Scientist: A methionine on a helix, just before a strand of charged and hydrophobic residues, marks this site on CheW, the purine-binding chemotaxis protein from Jannaschia.

The target is: MTQIEATVAVPEEAGPKPDASDVTGQDRIELLTFRCGGRGFAVNIMDVREIRSWSEPTPLPHAPPFMKGMVNLRGSVLPVMDLAQRLGQPPTQDDPRNVIIVIQNGNRVHGLLVDAVSDIVHPTDDQLQDVPRVNAEDGAGMADRLFVVDDKMIQILSTSRILPEVSRPFSEAIA

The starting minibinder, 64 residues long, is: SYYGYTPEEQEEMYEEIMRQVEPDDEELRRRMEEVWREADNKERRFLALLTLKIMLIERRRLRQ

The two are predicted to dock like this:
């Protein structure tokens, strides 16, 4: 037992190892892709809690137009927004494929009405691009990154930017 | 794409997901089985599979 511990392979790398600062979490992202306003979008699946068929929520008085109302989800009541309207597009059209994507960012939980869900994907690092902040001329402003595959660009939406800034007091007042 | 799964593939995905539930977590297992049973067509089963994966992710976050 003292002779050879041959279970460990030693890499033949002669040069310096990459430094630890390059091991950020830019890989391992999983995205839920979906359609909204006839276009492709995505969110980080770690922000998604549930996906269910659309059902008409209970309207909220005095809410912004993009807020459709409240739904009961497994005993919890949460607000639902029309994501197309949140992004400055016409309201989501009625379609049997409409779904609510339930997202969470910290203590804020909201449902997003979208056209349809598509797929869960695992982009490689070279399929991801940052959205330039210096060019804040885009109409959406809600995307952190782009998922580029073939000749298509899918906007990866920022959960924190989609949700209203004061949702916690709003949620408490309704409950 | 997800809409291309056959019923057999959906059932295999369901079984694989259910194997990942902790044996002593009867509440999660029951909730997941109900989600699956309520999915009464191919498209609802697709949504159910996504929801089941998300329920596992949520449970794992609570354990971390």
């Amino acid at each position: 037992m003292t002779q050879i511990e041959a279970t460990v392979a030693v890499p033949e790398e002669a040069g310096p190892k990459p430094d630890a600062s390059d091991v950020t979490g830019q890989d391992r992202i999983e995205l839920l892709t979906f359609r909204c306003g006839g276009r492709g979008f995505a969110v980080n699946i770690m922000d998604v809690r549930e996906i269910r068929s659309w059902s008409e929520p209970t309207p909220l008085p005095h809410a912004p137009p993009f807020m459709k109302g409240m739904v009961n989800l497994r005993g919890s009541v949460l607000p639902v927004m029309d994501l197309a309207q949140r992004l400055g597009q016409p309201p989501t059209q009625d379609d049997p494929r409409n779904v609510i994507i339930v997202i969470q960012n910290g203590n804020r939980v909201h449902g997003l009405l979208v056209d349809a869900v598509s797929d869960i994907v695992h982009p490689t690092d070279d399929q991801l691009q940052d959205v330039p902040r210096v060019n804040a001329e885009d109409g959406a402003g809600m995307a952190d990154r782009l998922f580029v595959v073939d000749d298509k660009m899918i906007q990866i939406l920022s959960t924190s930017r989609i949700l209203p800034e004061v949702s916690r007091p709003f949620s408490e007042a309704i409950a | 794409s997800y809409y291309g799964y056959t019923p057999e593939e959906q059932e295999e995905m369901y079984e694989e997901i259910m194997r990942q539930v902790e044996p002593d977590d009867e509440e999660l297992r029951r909730r997941m089985e109900e989600v699956w049973r309520e999915a009464d067509n191919k498209e609802r089963r697709f949504l159910a599979l996504l929801t089941l994966k998300i329920m596992l992710i949520e449970r794992r976050r609570l354990r971390q």

How do they meet?

Colleague: The binder's third helix lies along that strand and reaches the methionine, target Met46. All structures and outcomes here come from computation, not experiment. Each step makes one or more replacements in the best design so far, the template, and is judged against it.

Scientist: Is the binder's Tyr2 to Phe variant an improvement over the template?

Colleague: No, it's predicted to be on par. Tyr2, in the opening loop, only grazes target Ser118. The variant can't be placed reliably, but the hydroxyl seems dispensable.

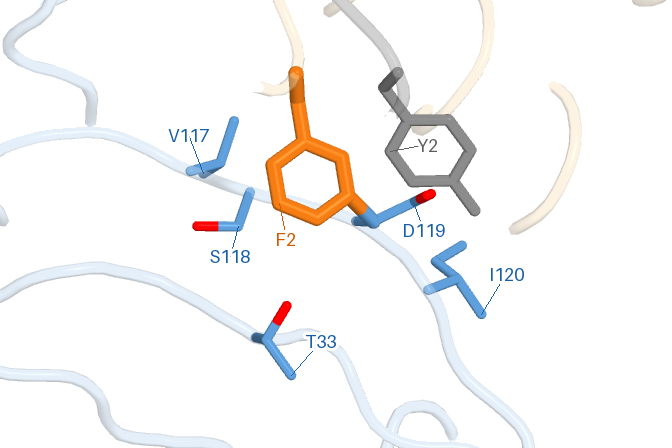
Binder Tyr2 to Phe near target Ser118 and Asp119, with the old side chain gray, the new one orange and target residues blue. Each close-up shows one of several predicted models, with close polar atoms joined by dashes; the discussion ignores those that don't recur across predictions.

Scientist: Could Glu43 to Lys with Leu47 to Phe cost the binder some grip?

Colleague: No, the predicted grip stays about as before. On the third helix, Glu43 forms a salt bridge with target Arg97, and Leu47 rests against target Ser53 and Val99. Reversing the charge should break that bridge, so it may matter little, though the new contacts are uncertain.

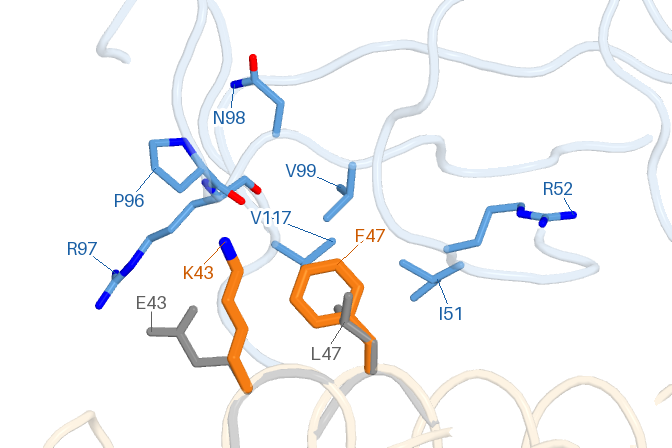
Glu43 to Lys and Leu47 to Phe, overlaid on the template's pose, near target Arg97 and Val99.

Scientist: Is Ile54 to Phe an upgrade for binding?

Colleague: No, it's a predicted downgrade. Ile54, on the third helix, nestles against target Val48, Arg49, Glu50 and Ile51. There is no dependable pose for the variant, but a rigid ring may be too bulky for that spot.

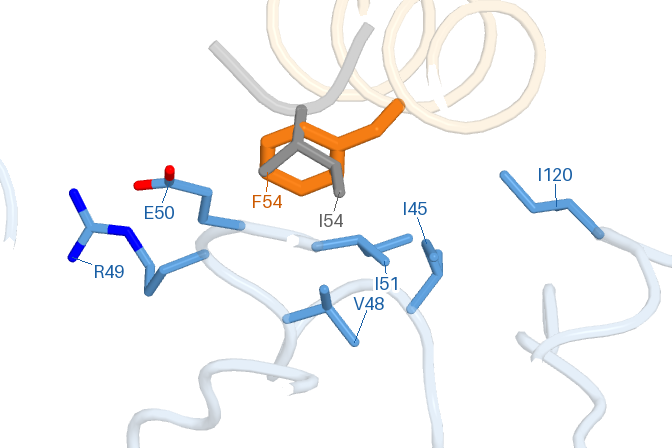
Ile54 to Phe beside target Val48 through Ile51.

Scientist: Explain what Arg44 to Phe with Leu47 to Phe does to binding.

Colleague: It impairs predicted binding. Arg44, on the third helix, lightly brushes target Ser53, and where the rings settle is unclear. Since Phe47 is tolerated alongside Lys43, suspicion falls on losing the polar arginine, though that replacement isn't tested alone.

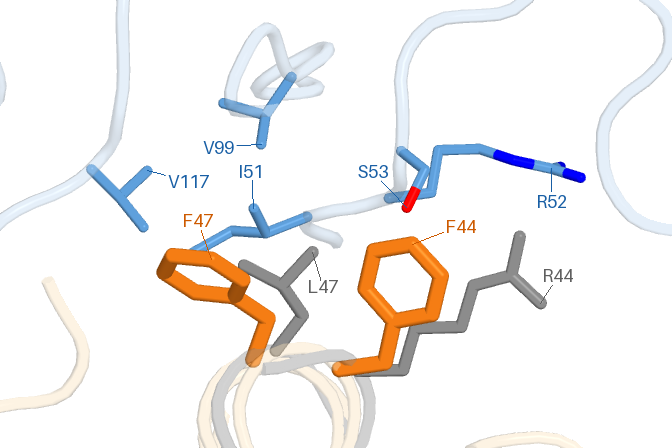
Arg44 to Phe and Leu47 to Phe, overlaid on the template's pose, near target Ser53 and Val99.

Scientist: Does Ser1 to His with Thr51 to Tyr reduce binding?

Colleague: No, computed binding holds. Ser1, at the chain's tip, skims target Ser118 and Asp119. Thr51, on the third helix, leans on target Glu50 and hydrogen-bonds to the backbone of target Ile51. With the variant's placement unsettled, the contacts don't explain why a large ring is tolerated.

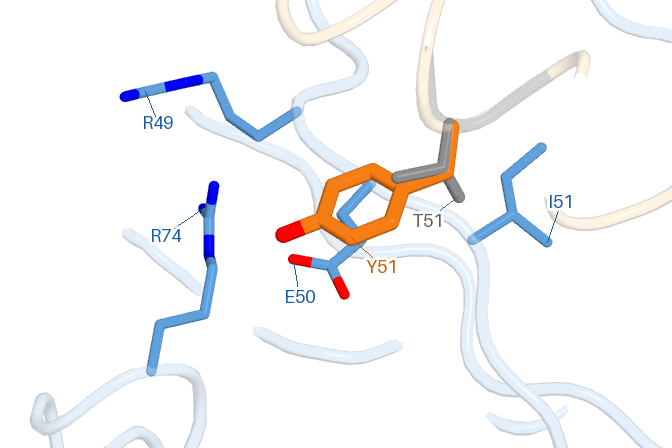
Thr51 to Tyr, overlaid on the template's pose, near target Glu50 and Ile51.

Scientist: Is Tyr3 to Leu an improvement?

Colleague: No, it's predicted to be about level. Tyr3 lies in the opening loop against target Arg97. Leucine's contacts are unresolved, but the aromatic ring appears unnecessary.

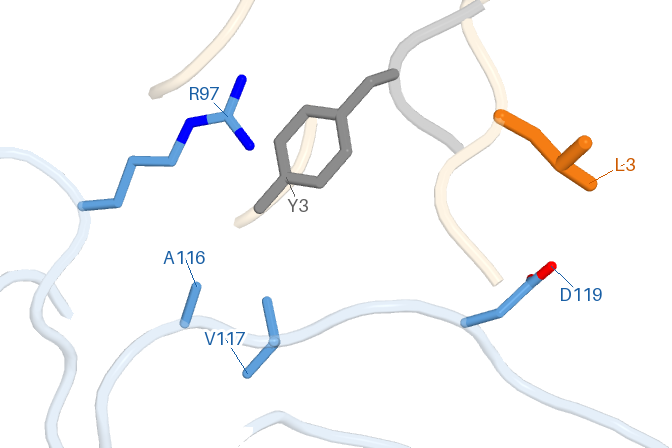
Tyr3 to Leu, overlaid on the template's pose, near target Arg97.

Scientist: Could Arg44 to Val with Leu47 to Val cost some grip?

Colleague: Yes, the modelled grip loosens. No trustworthy pose emerges, but valine may be too short to reach target Ser53 and Val99, and it suits helices less well. Both variants lacking Arg44 fare worse, although both also change Leu47.

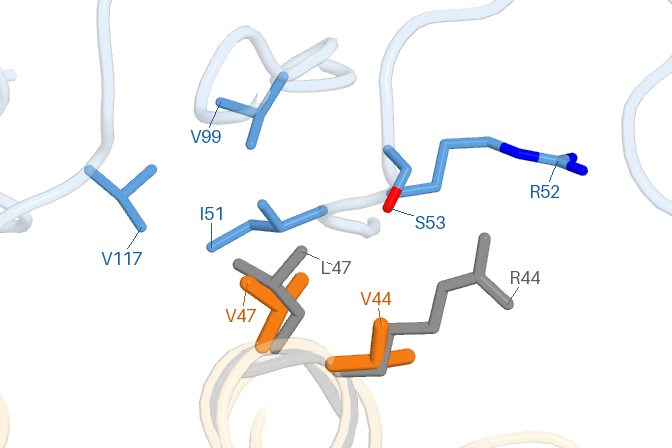
Arg44 to Val and Leu47 to Val, overlaid on the template's pose, near target Ser53 and Val99.

Scientist: Is Arg31 to Glu with Thr51 to His an upgrade?

Colleague: No, it's predicted to be a sideways move. Arg31, on the second helix, sits near the similarly charged target Arg74. Glutamate removes that repulsion but finds no steady partner. His51 loses threonine's hydrogen bond and hardly reaches target Glu50 and Ile51, while a shift brings binder Leu50 against target Val117. Gains and losses may cancel.

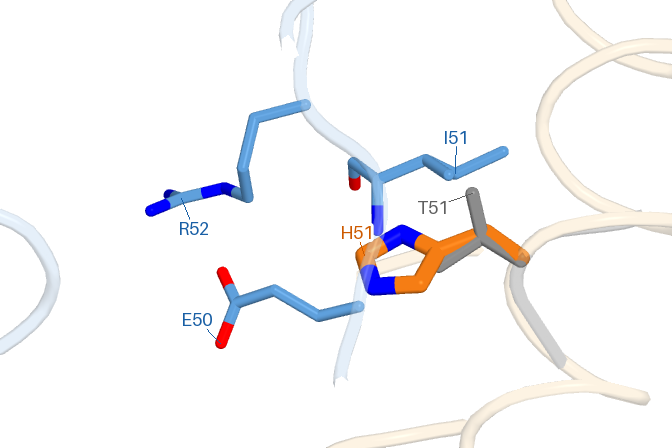
Thr51 to His near target Glu50 and Ile51, with the old binder overlaid on the new pose.

Scientist: What does Ile54 to Glu with Glu58 to Trp do to binding?

Colleague: It's predicted to impair it. Glu58, on the third helix, touches target Arg49 and forms a salt bridge with it, which tryptophan cannot do. Glu54 puts a charge where isoleucine meets the hydrophobic target Val48 and Ile51. Either could hurt, and the new arrangement is uncertain.

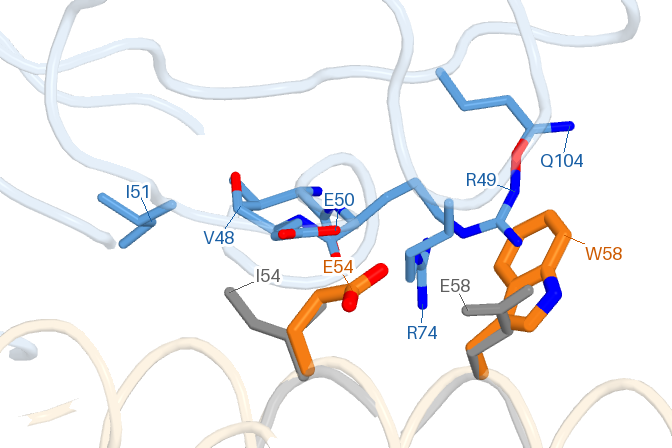
Ile54 to Glu and Glu58 to Trp, overlaid on the template's pose, near target Val48, Arg49 and Ile51.

Scientist: Does Arg61 to Lys reduce binding?

Colleague: No, it greatly increases predicted binding, and this variant replaces the starting design as the template. Arg61, late in the third helix, lies against target Met46 and hydrogen-bonds to its backbone. Lysine still touches Met46, but bonds to the backbone of target Arg28 and forms a salt bridge with target Glu30. Its compact charged tip may fit that loop better. The binder also shifts, so its Leu50 gains target Val117 and its Ile54 leaves target Arg49.

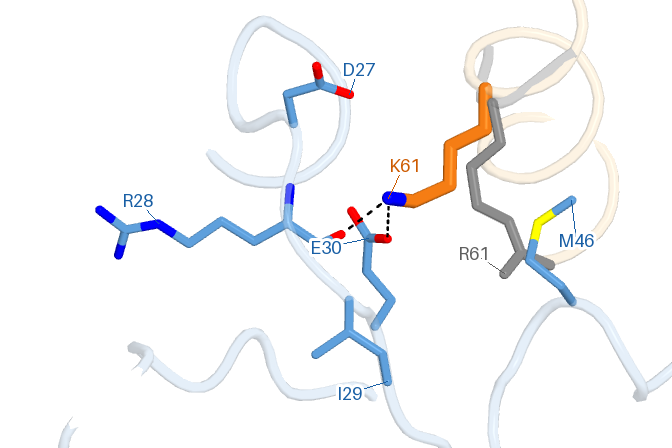
Arg61 to Lys near target Arg28, Glu30 and Met46, with the old binder overlaid on the new pose.

Scientist: Is Glu58 to Phe an improvement over that template?

Colleague: No, it's predicted to be a setback. Glu58 now rests on target Met46 while pairing with target Arg49. Phenylalanine touches both in a shifted pose, but its flat ring may not fit well enough to repay the lost salt bridge.

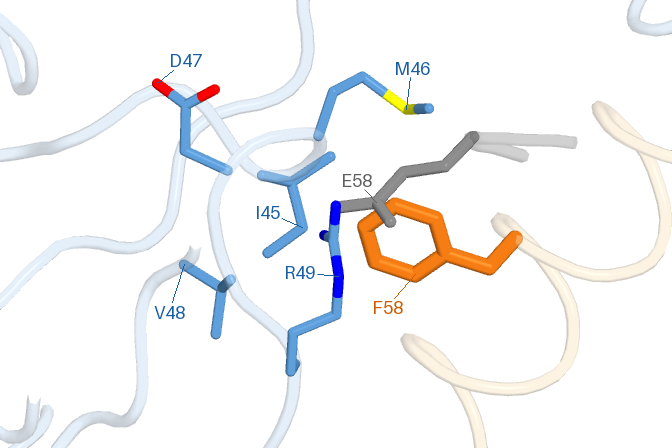
Glu58 to Phe beside target Met46 and Arg49.

Scientist: Could Ile17 to Tyr cost the binder some grip?

Colleague: No, the predicted grip tightens a great deal, and Tyr17 joins the template. Neither residue at this first-helix position makes steady contact with the target. The pose shifts, however, and binder Glu34 settles against target Arg74. The effect is presumably indirect, perhaps through how the binder's helices sit together.

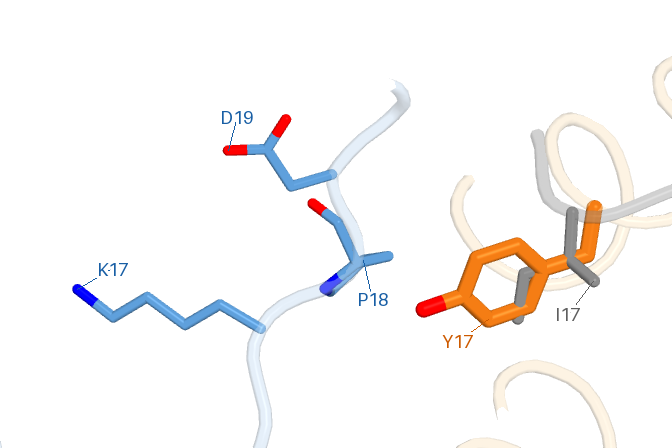
Ile17 to Tyr, with target Lys17, Pro18 and Asp19.

Scientist: Is Phe46 to Tyr with Glu58 to Ile an upgrade?

Colleague: Yes, it's a predicted upgrade, and both are carried forward. On the third helix, Phe46 just brushes target Val117, and Tyr46 has no lasting contact. As the binder shifts, Ile58 gives up the salt bridge to target Arg49 and lies against target Ile45 and Met46. A branched aliphatic chain may suit that hydrophobic patch better than glutamate or a ring, though the credit can't be separated from Tyr46.

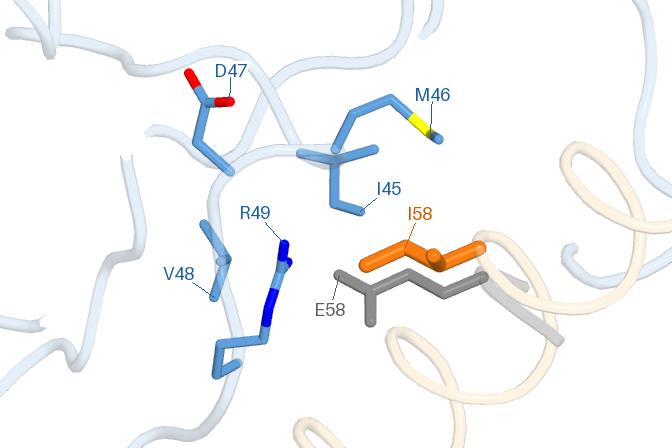
Glu58 to Ile beside target Ile45, Met46 and Arg49.

Scientist: Explain what Glu34 to Arg with Arg60 to Lys does.

Colleague: It leaves predicted binding about unchanged, so the template stays. Glu34, on the second helix, forms a salt bridge with target Arg74; arginine keeps touching that residue but brings a like charge. The pose shifts, and binder Glu38 loses its bridge to target Arg52. On the third helix, Lys60 grazes target Ser21 and Asp22, whereas Arg60 has no steady partner. The contacts don't explain why the losses cost so little.

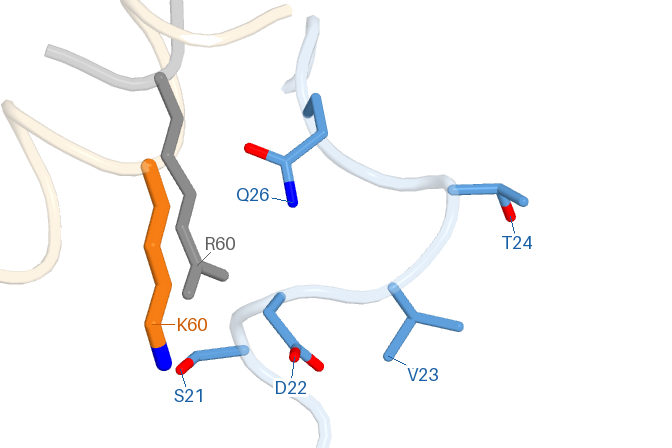
Arg60 to Lys near target Ser21 and Asp22.

Scientist: Does Tyr5 to Leu reduce binding?

Colleague: No, predicted binding holds, and the template keeps Tyr5. Neither side chain at this loop position steadily engages the target, which probably accounts for the tie.

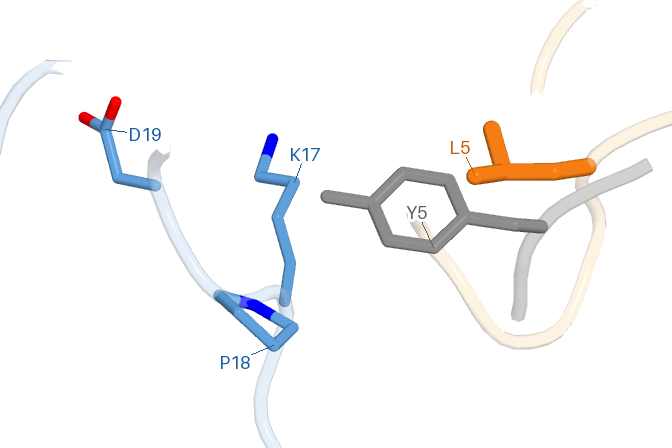
Tyr5 to Leu, with target Lys17, Pro18 and Asp19.

Scientist: Is Tyr17 to Ser an improvement?

Colleague: No, it's computed to be on par, so Tyr17 stays. The pose moves, but serine likewise lacks a steady target contact. The earlier gain may therefore owe more to removing isoleucine than to adding a ring.

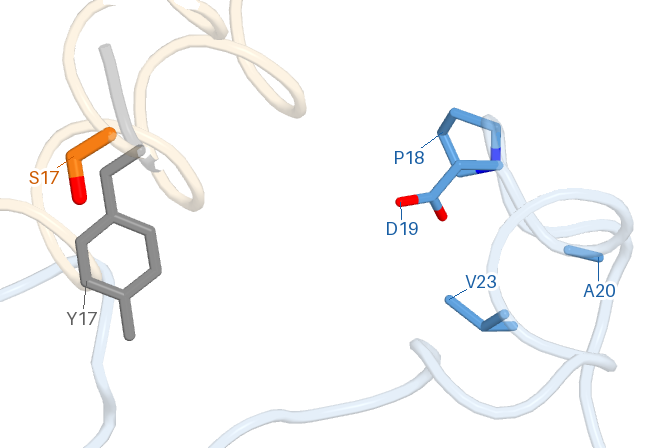
Tyr17 to Ser, with target Pro18, Asp19 and Ala20.

Scientist: Could Glu9 to Ala with Ile57 to Val cost some grip?

Colleague: Yes, the predicted grip loosens, and neither is kept. Position 9, on the first helix, has no stable target contact either way. On the third helix, Val57 meets target Ile45 as Ile57 does, in a shifted pose. The smaller chain may cover it less well, though Ala9 could also act indirectly.

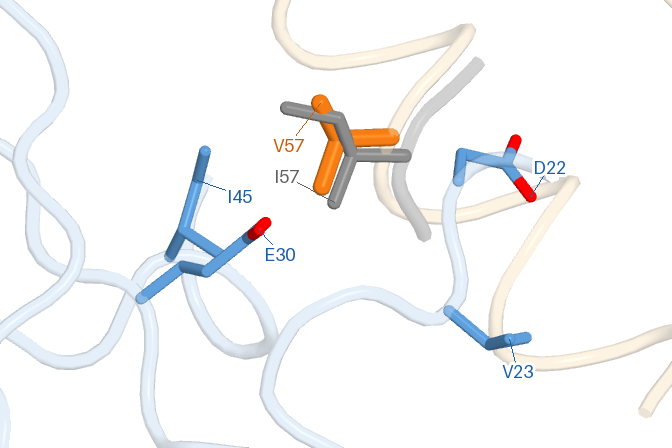
Ile57 to Val near target Ile45.

Scientist: Which design comes out best overall?

Colleague: The one carrying Ile17 to Tyr, Phe46 to Tyr, Glu58 to Ile and Arg61 to Lys. It is predicted to bind far better than the start, with a confidently modelled interface.

Its sequence is: SYYGYTPEEQEEMYEEYMRQVEPDDEELRRRMEEVWREADNKERRYLALLTLKIMLIIRRKLRQ

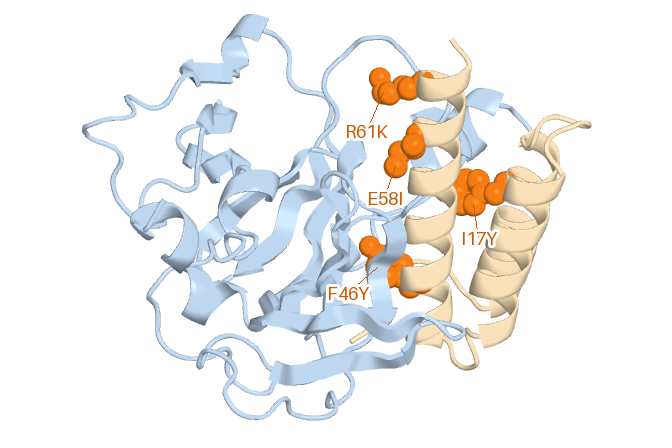
The final complex, with the target pale blue, the binder pale orange and side chains that differ from the start as orange spheres.

Scientist: So what does this target want from a binder?

Colleague: The predictions favor a helix with an aliphatic face. Binder Leu47 and Leu50 together cover target Ile51, Val99, Val117 and Ile120. Binder Ile54 meets target Ile45, Val48 and Ile51, and binder Ile57, Ile58 and Leu62 cover the patch formed by target Ile45 and Met46.

Around that face, they favor lysine over arginine at 61, where it ends up bonding to the backbone of target Arg28 and touching target Glu30 and Met46. Binder Arg44 hydrogen-bonds to target Ser53 and looks worth keeping. Binder Thr51 bonds to the target strand, and binder Glu34 and Glu38 pair with target arginines, though those contacts seem more negotiable. Away from the interface, position 17 appears to prefer tyrosine or serine to isoleucine.

They disfavor phenylalanine at 54 or 58. Less certainly, because the replacements come in pairs, they also argue against a charge at 54, a smaller side chain at 57, and replacing Arg44 and Leu47 together.